# Minibinder mutations against a DUF4332 domain-containing protein from unclassified Candidatus Cardinium

Target sequence: MENNVKTIVEKLIQEGVDMDIILKSSGLSTKEIENISPIAYGKYLGAKKKLLEIANRMLILGYKKEKIVEVTGMFYSKIEELENNLKGKNKSKKL

Starting binder: SKKYIKAIKFLKSVMAHIKEKMAHVKMVIKKAGDDDKETVAALRKRSRRLLRHLKLAETLEPQARKLLPESEAREAATGLSN

Predicted complex (target, then binder):
């Protein structure tokens, strides 16, 4: 990886730019991001898992999707995807 | 040079993804309407934060064209603290 991209990535992380944007835009592997900032990568992984759990729980509890976006910072389309998965599971009681 | 081309491409992609998130936040604000003014206010604050990050990337993009050749020279000239 070139040092100029690494320097910009470090600056964007420092300024709090969303990690998913950095990953999508840089084409860097998660390993390469971890090498640049293990703390930011660890926070991203932990937050991602926890935010998905929170979003699913809020959907089950009947929160409006707009509130879920506010709380989690996730894309609205991702919350729609989670909502559809929950509805599909309820309709498809094959288990 | 080839070095700053990669950095410019990266930053242009960052700007595009930030704009995508801003568009989605604006759509969510419209869907919320007047039903939850606190949620709308918080989403407008997030939109302002996204705008700040967009302006940061817009500032860095022209600097990336200069940064690598000049930043290496600048770091050598000012690297007294490193």

All structures and binding outcomes here were computed predictions, with no measurements behind them.

## Step 1: K21S/R46H

Binder Lys21, in helix 1, formed salt bridges with target Asp18 and Asp20 and lay against Ile21 and Phe75. Binder Arg46, in helix 2, hydrogen-bonded to the target's Glu70 backbone. Replacing both was predicted to weaken binding greatly, so the starting design remained the reference. Ser21 only grazed target Ile21, and His46 had no lasting partner. Losing positive charge beside the aspartates probably hurt.

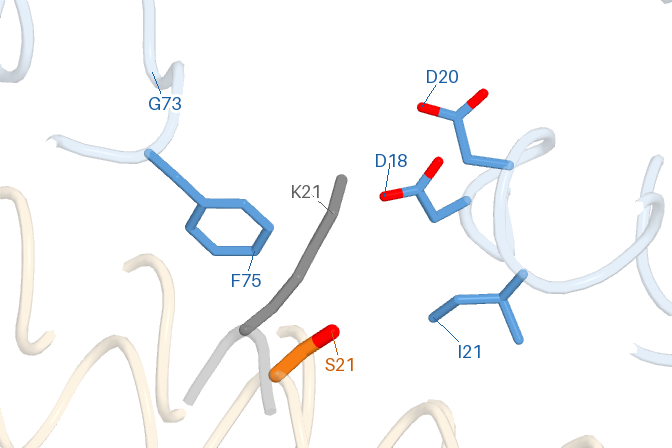
K21S near target Asp18, Asp20 and Phe75, with the old side chain gray, the new one orange and target residues blue. These views use one predicted model apiece and draw its polar contacts as dashes; the text follows the consensus of the predictions, so the two can differ.

## Step 2: F10H/M27I

In helix 1, Phe10 nestled among target Val5, Ile8, Val9, Leu12, Ser25 and Ser26, while Met27 touched target Tyr76. By the model, the variant was far less likely to bind, and it was dropped. It could not be placed reliably, but polar histidine plausibly suited that largely hydrophobic pocket poorly.

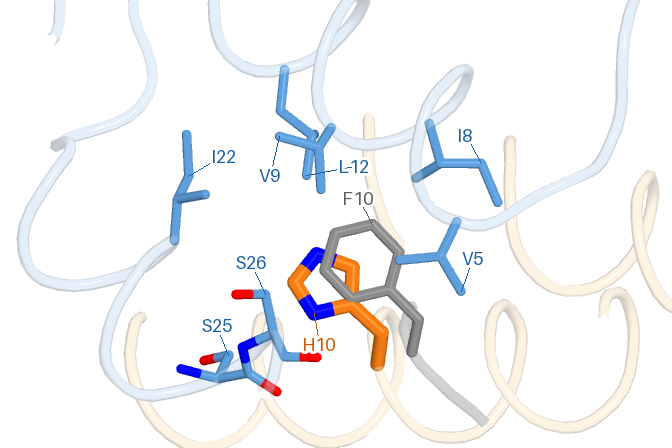
F10H among target Val5, Ile8, Val9 and Leu12.

## Step 3: V28Y/L68D

Val28, in helix 1, rested on target Glu66, Val69 and Tyr76; Leu68, in helix 2, met target Asn4. Predicted binding was essentially unchanged, and the reference stayed. Tyr28 kept only Glu66 and Asp68 had no partner. New contacts from binder Lys21 and Leu56 may have compensated.

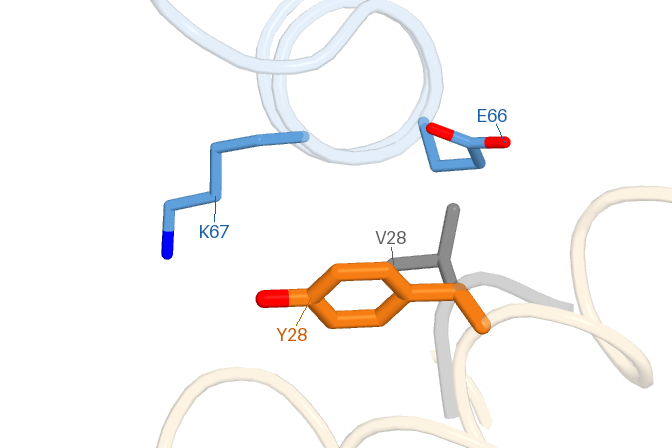
V28Y near target Glu66 and Lys67, with the old binder overlaid on the new pose.

## Step 4: V14I/H24Y

Val14 touched target Leu12, Ile21 and, through a backbone hydrogen bond, Ser25. Further along helix 1, His24 leaned on target Phe75. These mutations were predicted to weaken binding and were discarded. Ile14 added packing against target Ile22 and Ser25, while Tyr24 traded Phe75 for Val69. The larger side chains may have fitted less comfortably despite the added contacts.

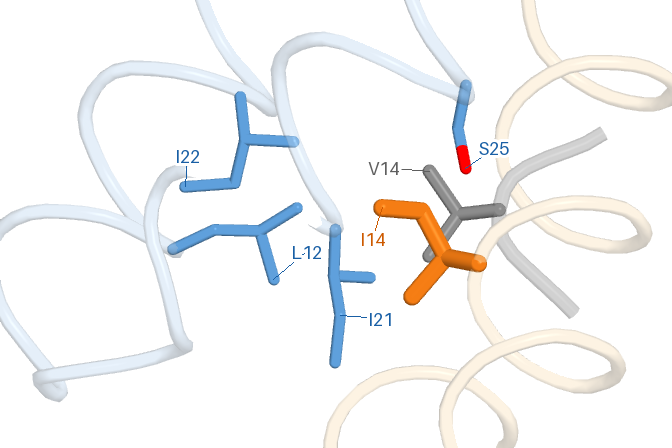
V14I beside target Leu12, Ile21, Ile22 and Ser25.

## Step 5: A42Q/R46L

Both helix 2 residues faced target Glu70, Ala42 packing against it and Arg46 bonding to its backbone. The pair was predicted to strengthen binding and became the reference. Gln42 still touched Glu70, whereas Leu46 made no persistent contact. Binder Lys21 gave up target Asp20 and Ile21 but gained a hydrogen bond to the Gly73 backbone, and binder His24 gained one to the Tyr76 backbone. The benefit may therefore have come from helix 1 settling differently.

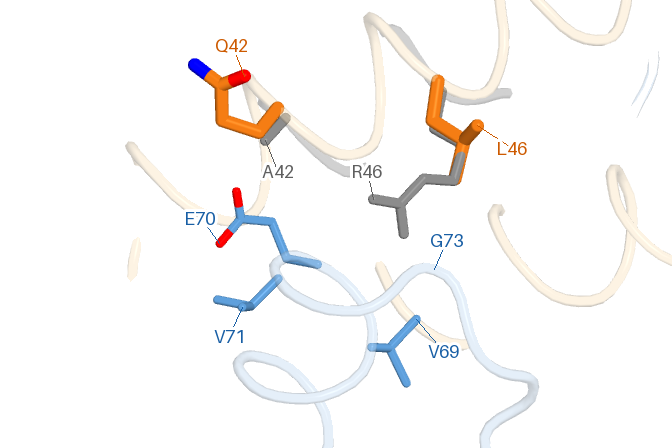
A42Q/R46L near target Val69, Glu70, Val71 and Gly73.

## Step 6: H24N/K31R

His24 now engaged target Phe75 and Tyr76, and Lys31, also in helix 1, lay against target Glu66 and Tyr76. The model judged the variant less likely to bind, so it was set aside. Asn24 merely brushed target Glu70 and Val71, while Arg31 approached the positive target Lys67. Lost contacts and repulsion could both have contributed.

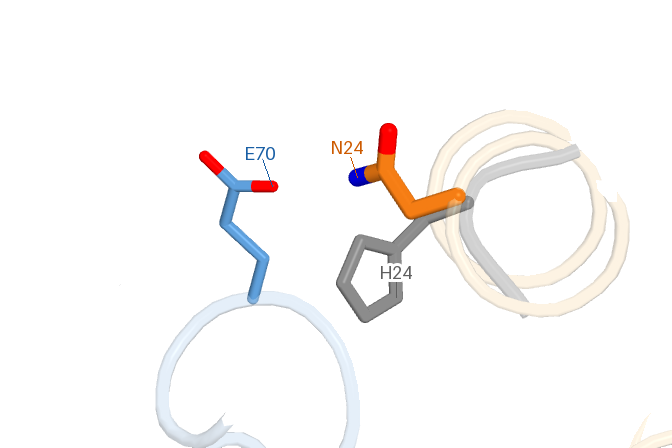
H24N near target Glu70, with the old binder overlaid on the new pose.

## Step 7: K21M/K31Y

Binder Lys21 held target Asp18, Gly73 and Phe75, and Lys31 met target Glu66 and Tyr76. Predicted binding fell sharply, leaving the reference in place. No dependable pose emerged. Removing two positive charges that faced acidic residues was a plausible cause.

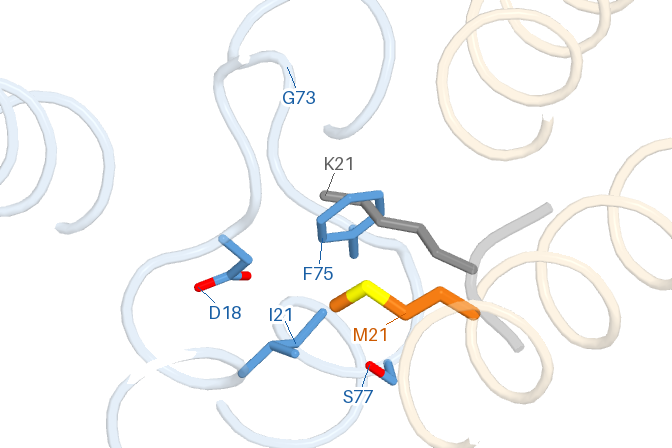
K21M near target Asp18, Gly73 and Phe75.

## Step 8: L67F/E72L

Late in helix 2, Leu67 touched target Thr7 and Ile8, while Glu72 had no regular partner. The variant was about as likely to bind, by the model, and was not kept. Neither new side chain engaged the target, suggesting that Leu67's packing was dispensable.

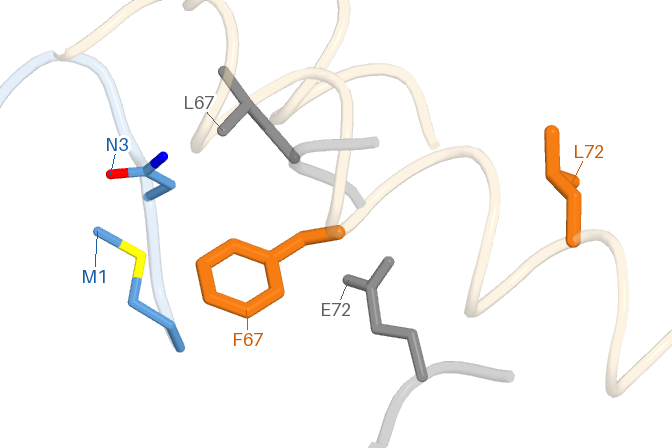
L67F/E72L with target Met1 and Asn3, the old binder overlaid on the new pose.

## Step 9: F10L/L68R

Phe10 occupied the pocket around target Ile8, and Leu68 only skimmed target Asn4. These mutations made little difference to predicted binding, and the reference stood. Leu10 retained target Ile8, Ser25 and Ser26; Arg68 found no partner. A smaller hydrophobic residue apparently could serve in the pocket.

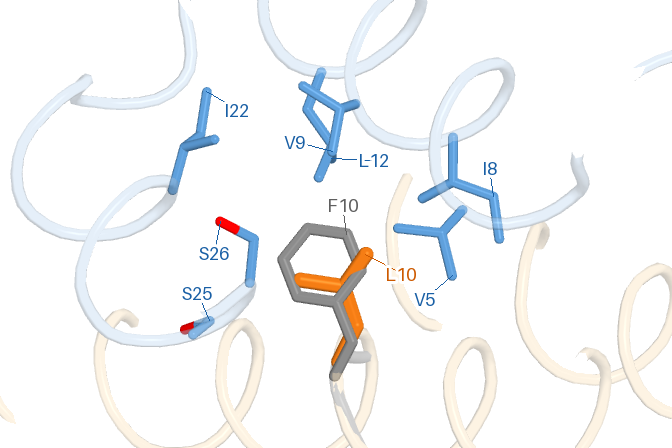
F10L near target Ile8, Leu12, Ser25 and Ser26.

## Step 10: V14Q/P69Q

Val14 contacted target Ile21 and Ser25, whereas Pro69, in helix 2, made no sustained contact. A large predicted loss of binding ruled the pair out. The pose was uncertain, but a longer, polar side chain probably fitted badly in valine's hydrophobic site.

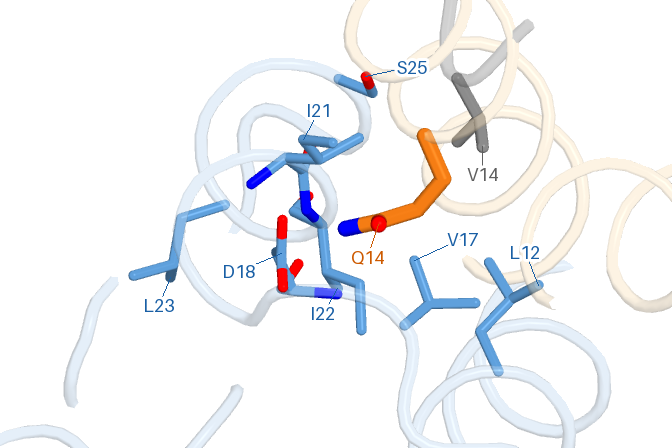
V14Q near target Leu12, Ile21 and Ser25, with the variant overlaid on the earlier design's pose.

## Step 11: L56K/L67Q

In helix 2, Leu56 lay against target Glu15, and Leu67 against target Thr7 and Ile8. Predicted binding held level, so neither mutation was retained. Lys56 packed against Glu15 without forming a salt bridge, and Gln67 lost touch with the target. Small gains elsewhere, including a bond from binder Arg52 to the Glu15 backbone, brought no evident advantage.

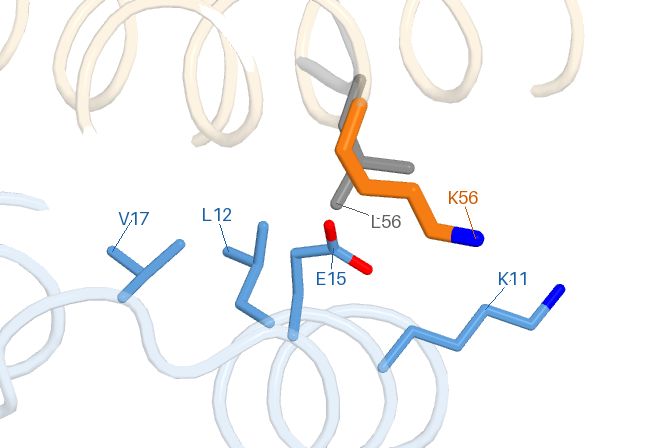
L56K near target Lys11, Leu12, Glu15 and Val17.

## Step 12: Q42W/R49N

Gln42 touched target Glu70, and Arg49, also in helix 2, formed a salt bridge with target Asp18. This variant was much less likely to bind, by the model, and was rejected. Both contacts vanished, the binder shifted, and its Lys21 and His24 lost their bonds to the target backbone. Tryptophan's bulk, the missing charge, or both could have been responsible.

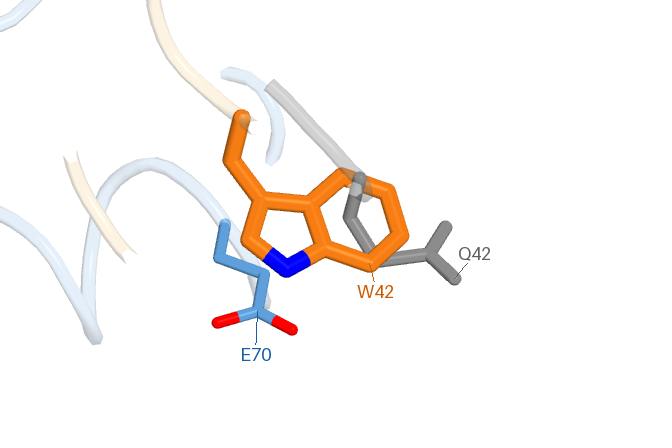
Q42W with target Glu70.

## Step 13: F10M/K31E

Phe10 sat in the hydrophobic pocket, and Lys31 against target Glu66 and Tyr76. Changing them was predicted to weaken binding severely, so the reference stayed. Met10 kept all its pocket contacts except target Leu12, but Glu31 only grazed target Tyr63. The binder moved, and its His17 lost a hydrogen bond to target Ser25. Repulsion from Glu66 was a likely contributor, though methionine was not tested alone.

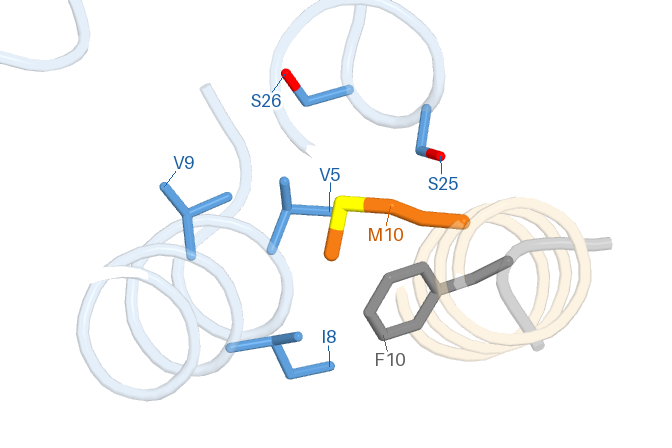
F10M near target Val5, Ile8, Val9 and Ser25, with the old binder overlaid on the new pose.

## Step 14: H24D/Q42A

His24 touched target Phe75 and bonded to the Tyr76 backbone, while Gln42 met target Glu70. The model found binding about equally likely, and the pair was not adopted. Asp24 and Ala42 preserved all those contacts. Position 24 thus seemed not to need a ring, and the tolerated return to alanine hinted that R46L mattered more in step 5.

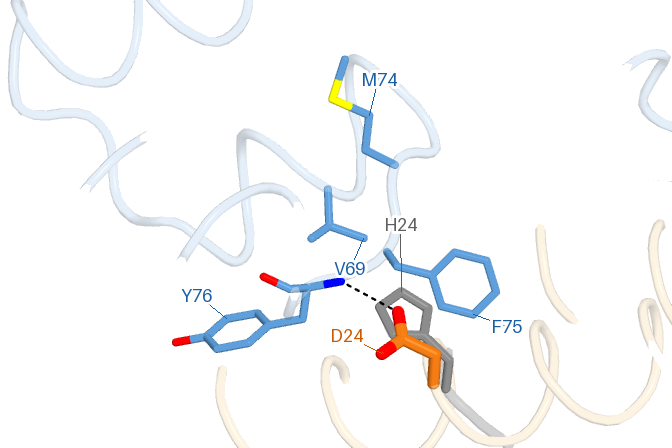
H24D beside target Met74, Phe75 and Tyr76.

## Step 15: E20S/P69Y

Neither Glu20, in helix 1, nor Pro69 touched the target consistently. Predicted binding hardly moved, and the reference was unchanged. The replacements also stayed clear, which probably explained the tolerance, although binder Lys21 lost its bond to target Gly73.

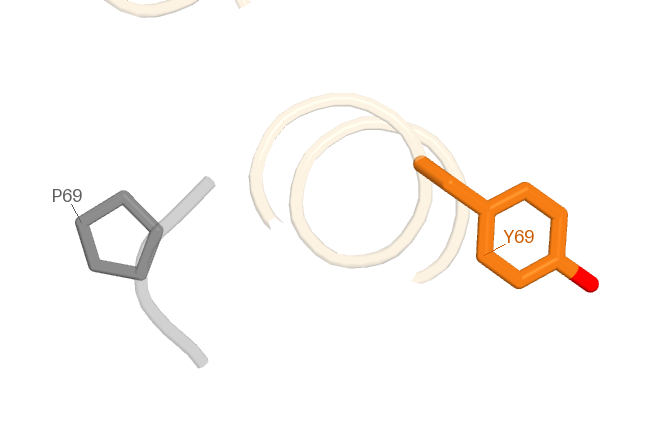
P69Y with the old binder overlaid on the new pose and no target residue near enough to draw.

## Step 16: L67N/P69V

Leu67 rested on target Thr7 and Ile8; Pro69 had no partner. By the model, the variant was more likely to bind, and it became the reference. Asn67 hydrogen-bonded to both the backbone and side chain of target Asn3, while Val69 stayed clear. Binder Lys3 gained a salt bridge with target Glu2, and binder Tyr4 packed against Glu2 and Asn3. Securing the target's N-terminus probably helped, although removing proline might also have altered helix 2.

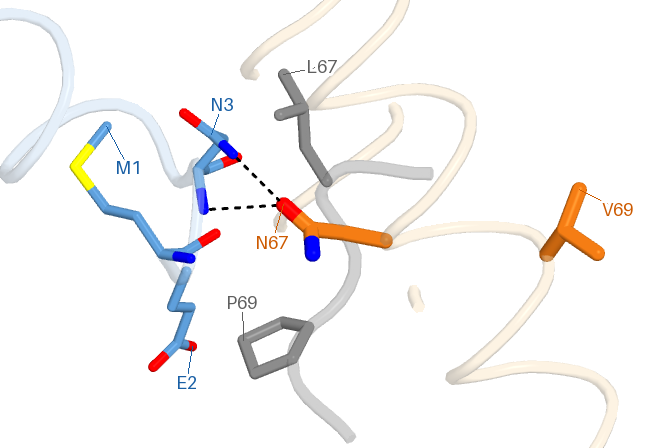
L67N/P69V with target Met1, Glu2 and Asn3, the old binder overlaid on the new pose.

## Step 17: H17L/K31R

In helix 1, His17 lay against target Ile21 and Lys24 and hydrogen-bonded to Ser25, while Lys31 met target Glu66 and Tyr76. The mutations were predicted to weaken binding and were left out. Leu17 kept the packing but could not make the hydrogen bond. Arg31 kept its partners and added a bond to Tyr76. The lost Ser25 bond was a plausible cause, but K31R had also accompanied the decline in step 6.

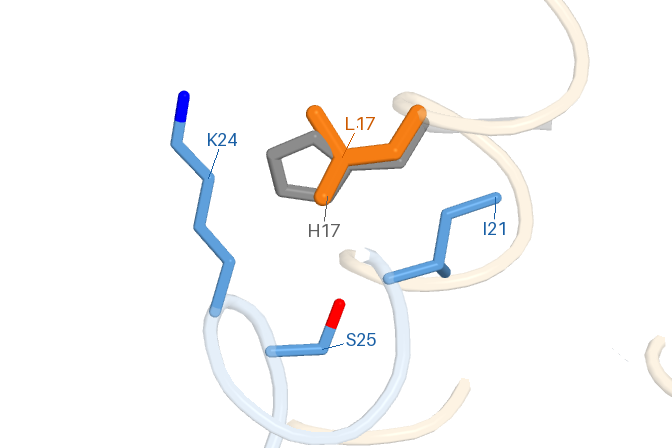
H17L beside target Ile21, Lys24 and Ser25.

## The resulting design and the target's preferences

The best design came from step 16 and carried A42Q/R46L/L67N/P69V. It was predicted to bind more strongly than the start, with a confidently modelled interface.

Final binder: SKKYIKAIKFLKSVMAHIKEKMAHVKMVIKKAGDDDKETVAQLRKLSRRLLRHLKLAETLEPQARKNLVESEAREAATGLSN

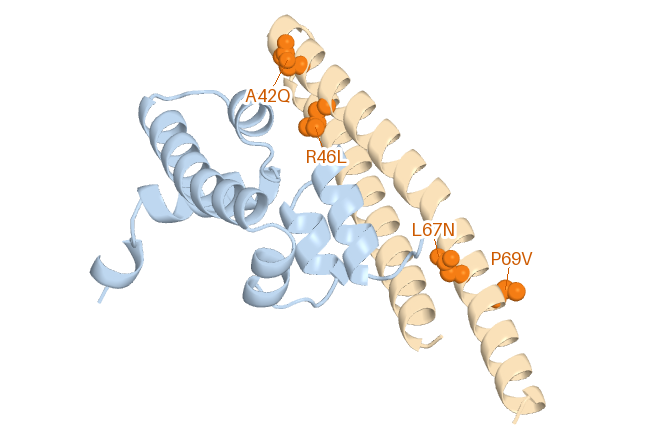
The whole final complex, with the target pale blue, the binder pale orange and side chains differing from the start as orange spheres.

Because mutations came in pairs, single-position preferences remained inferences. Binder helix 1 carried most of the interface. There the predictions favored phenylalanine or leucine at 10 for the pocket around target Ile8, compact valine at 14, and histidine at 17 to bond with target Ser25. They favored lysine at 21 and 31, facing target Asp18 and Glu66, and histidine or aspartate at 24, touching target Phe75 and the Tyr76 backbone.

In helix 2, the predictions favored alanine or glutamine at 42, leucine at 46, arginine at 49 near target Asp18, and asparagine at 67, alongside Val69, to reach target Asn3. Binder positions 20, 68 and 72 appeared permissive.

The changes to avoid, by the model, were polar residues at 10 or 14, extra bulk at 14 or 24, tryptophan at 42, and loss of positive charge at 21, 31 or 49. Even arginine at 31 appeared only in variants with weaker predicted binding.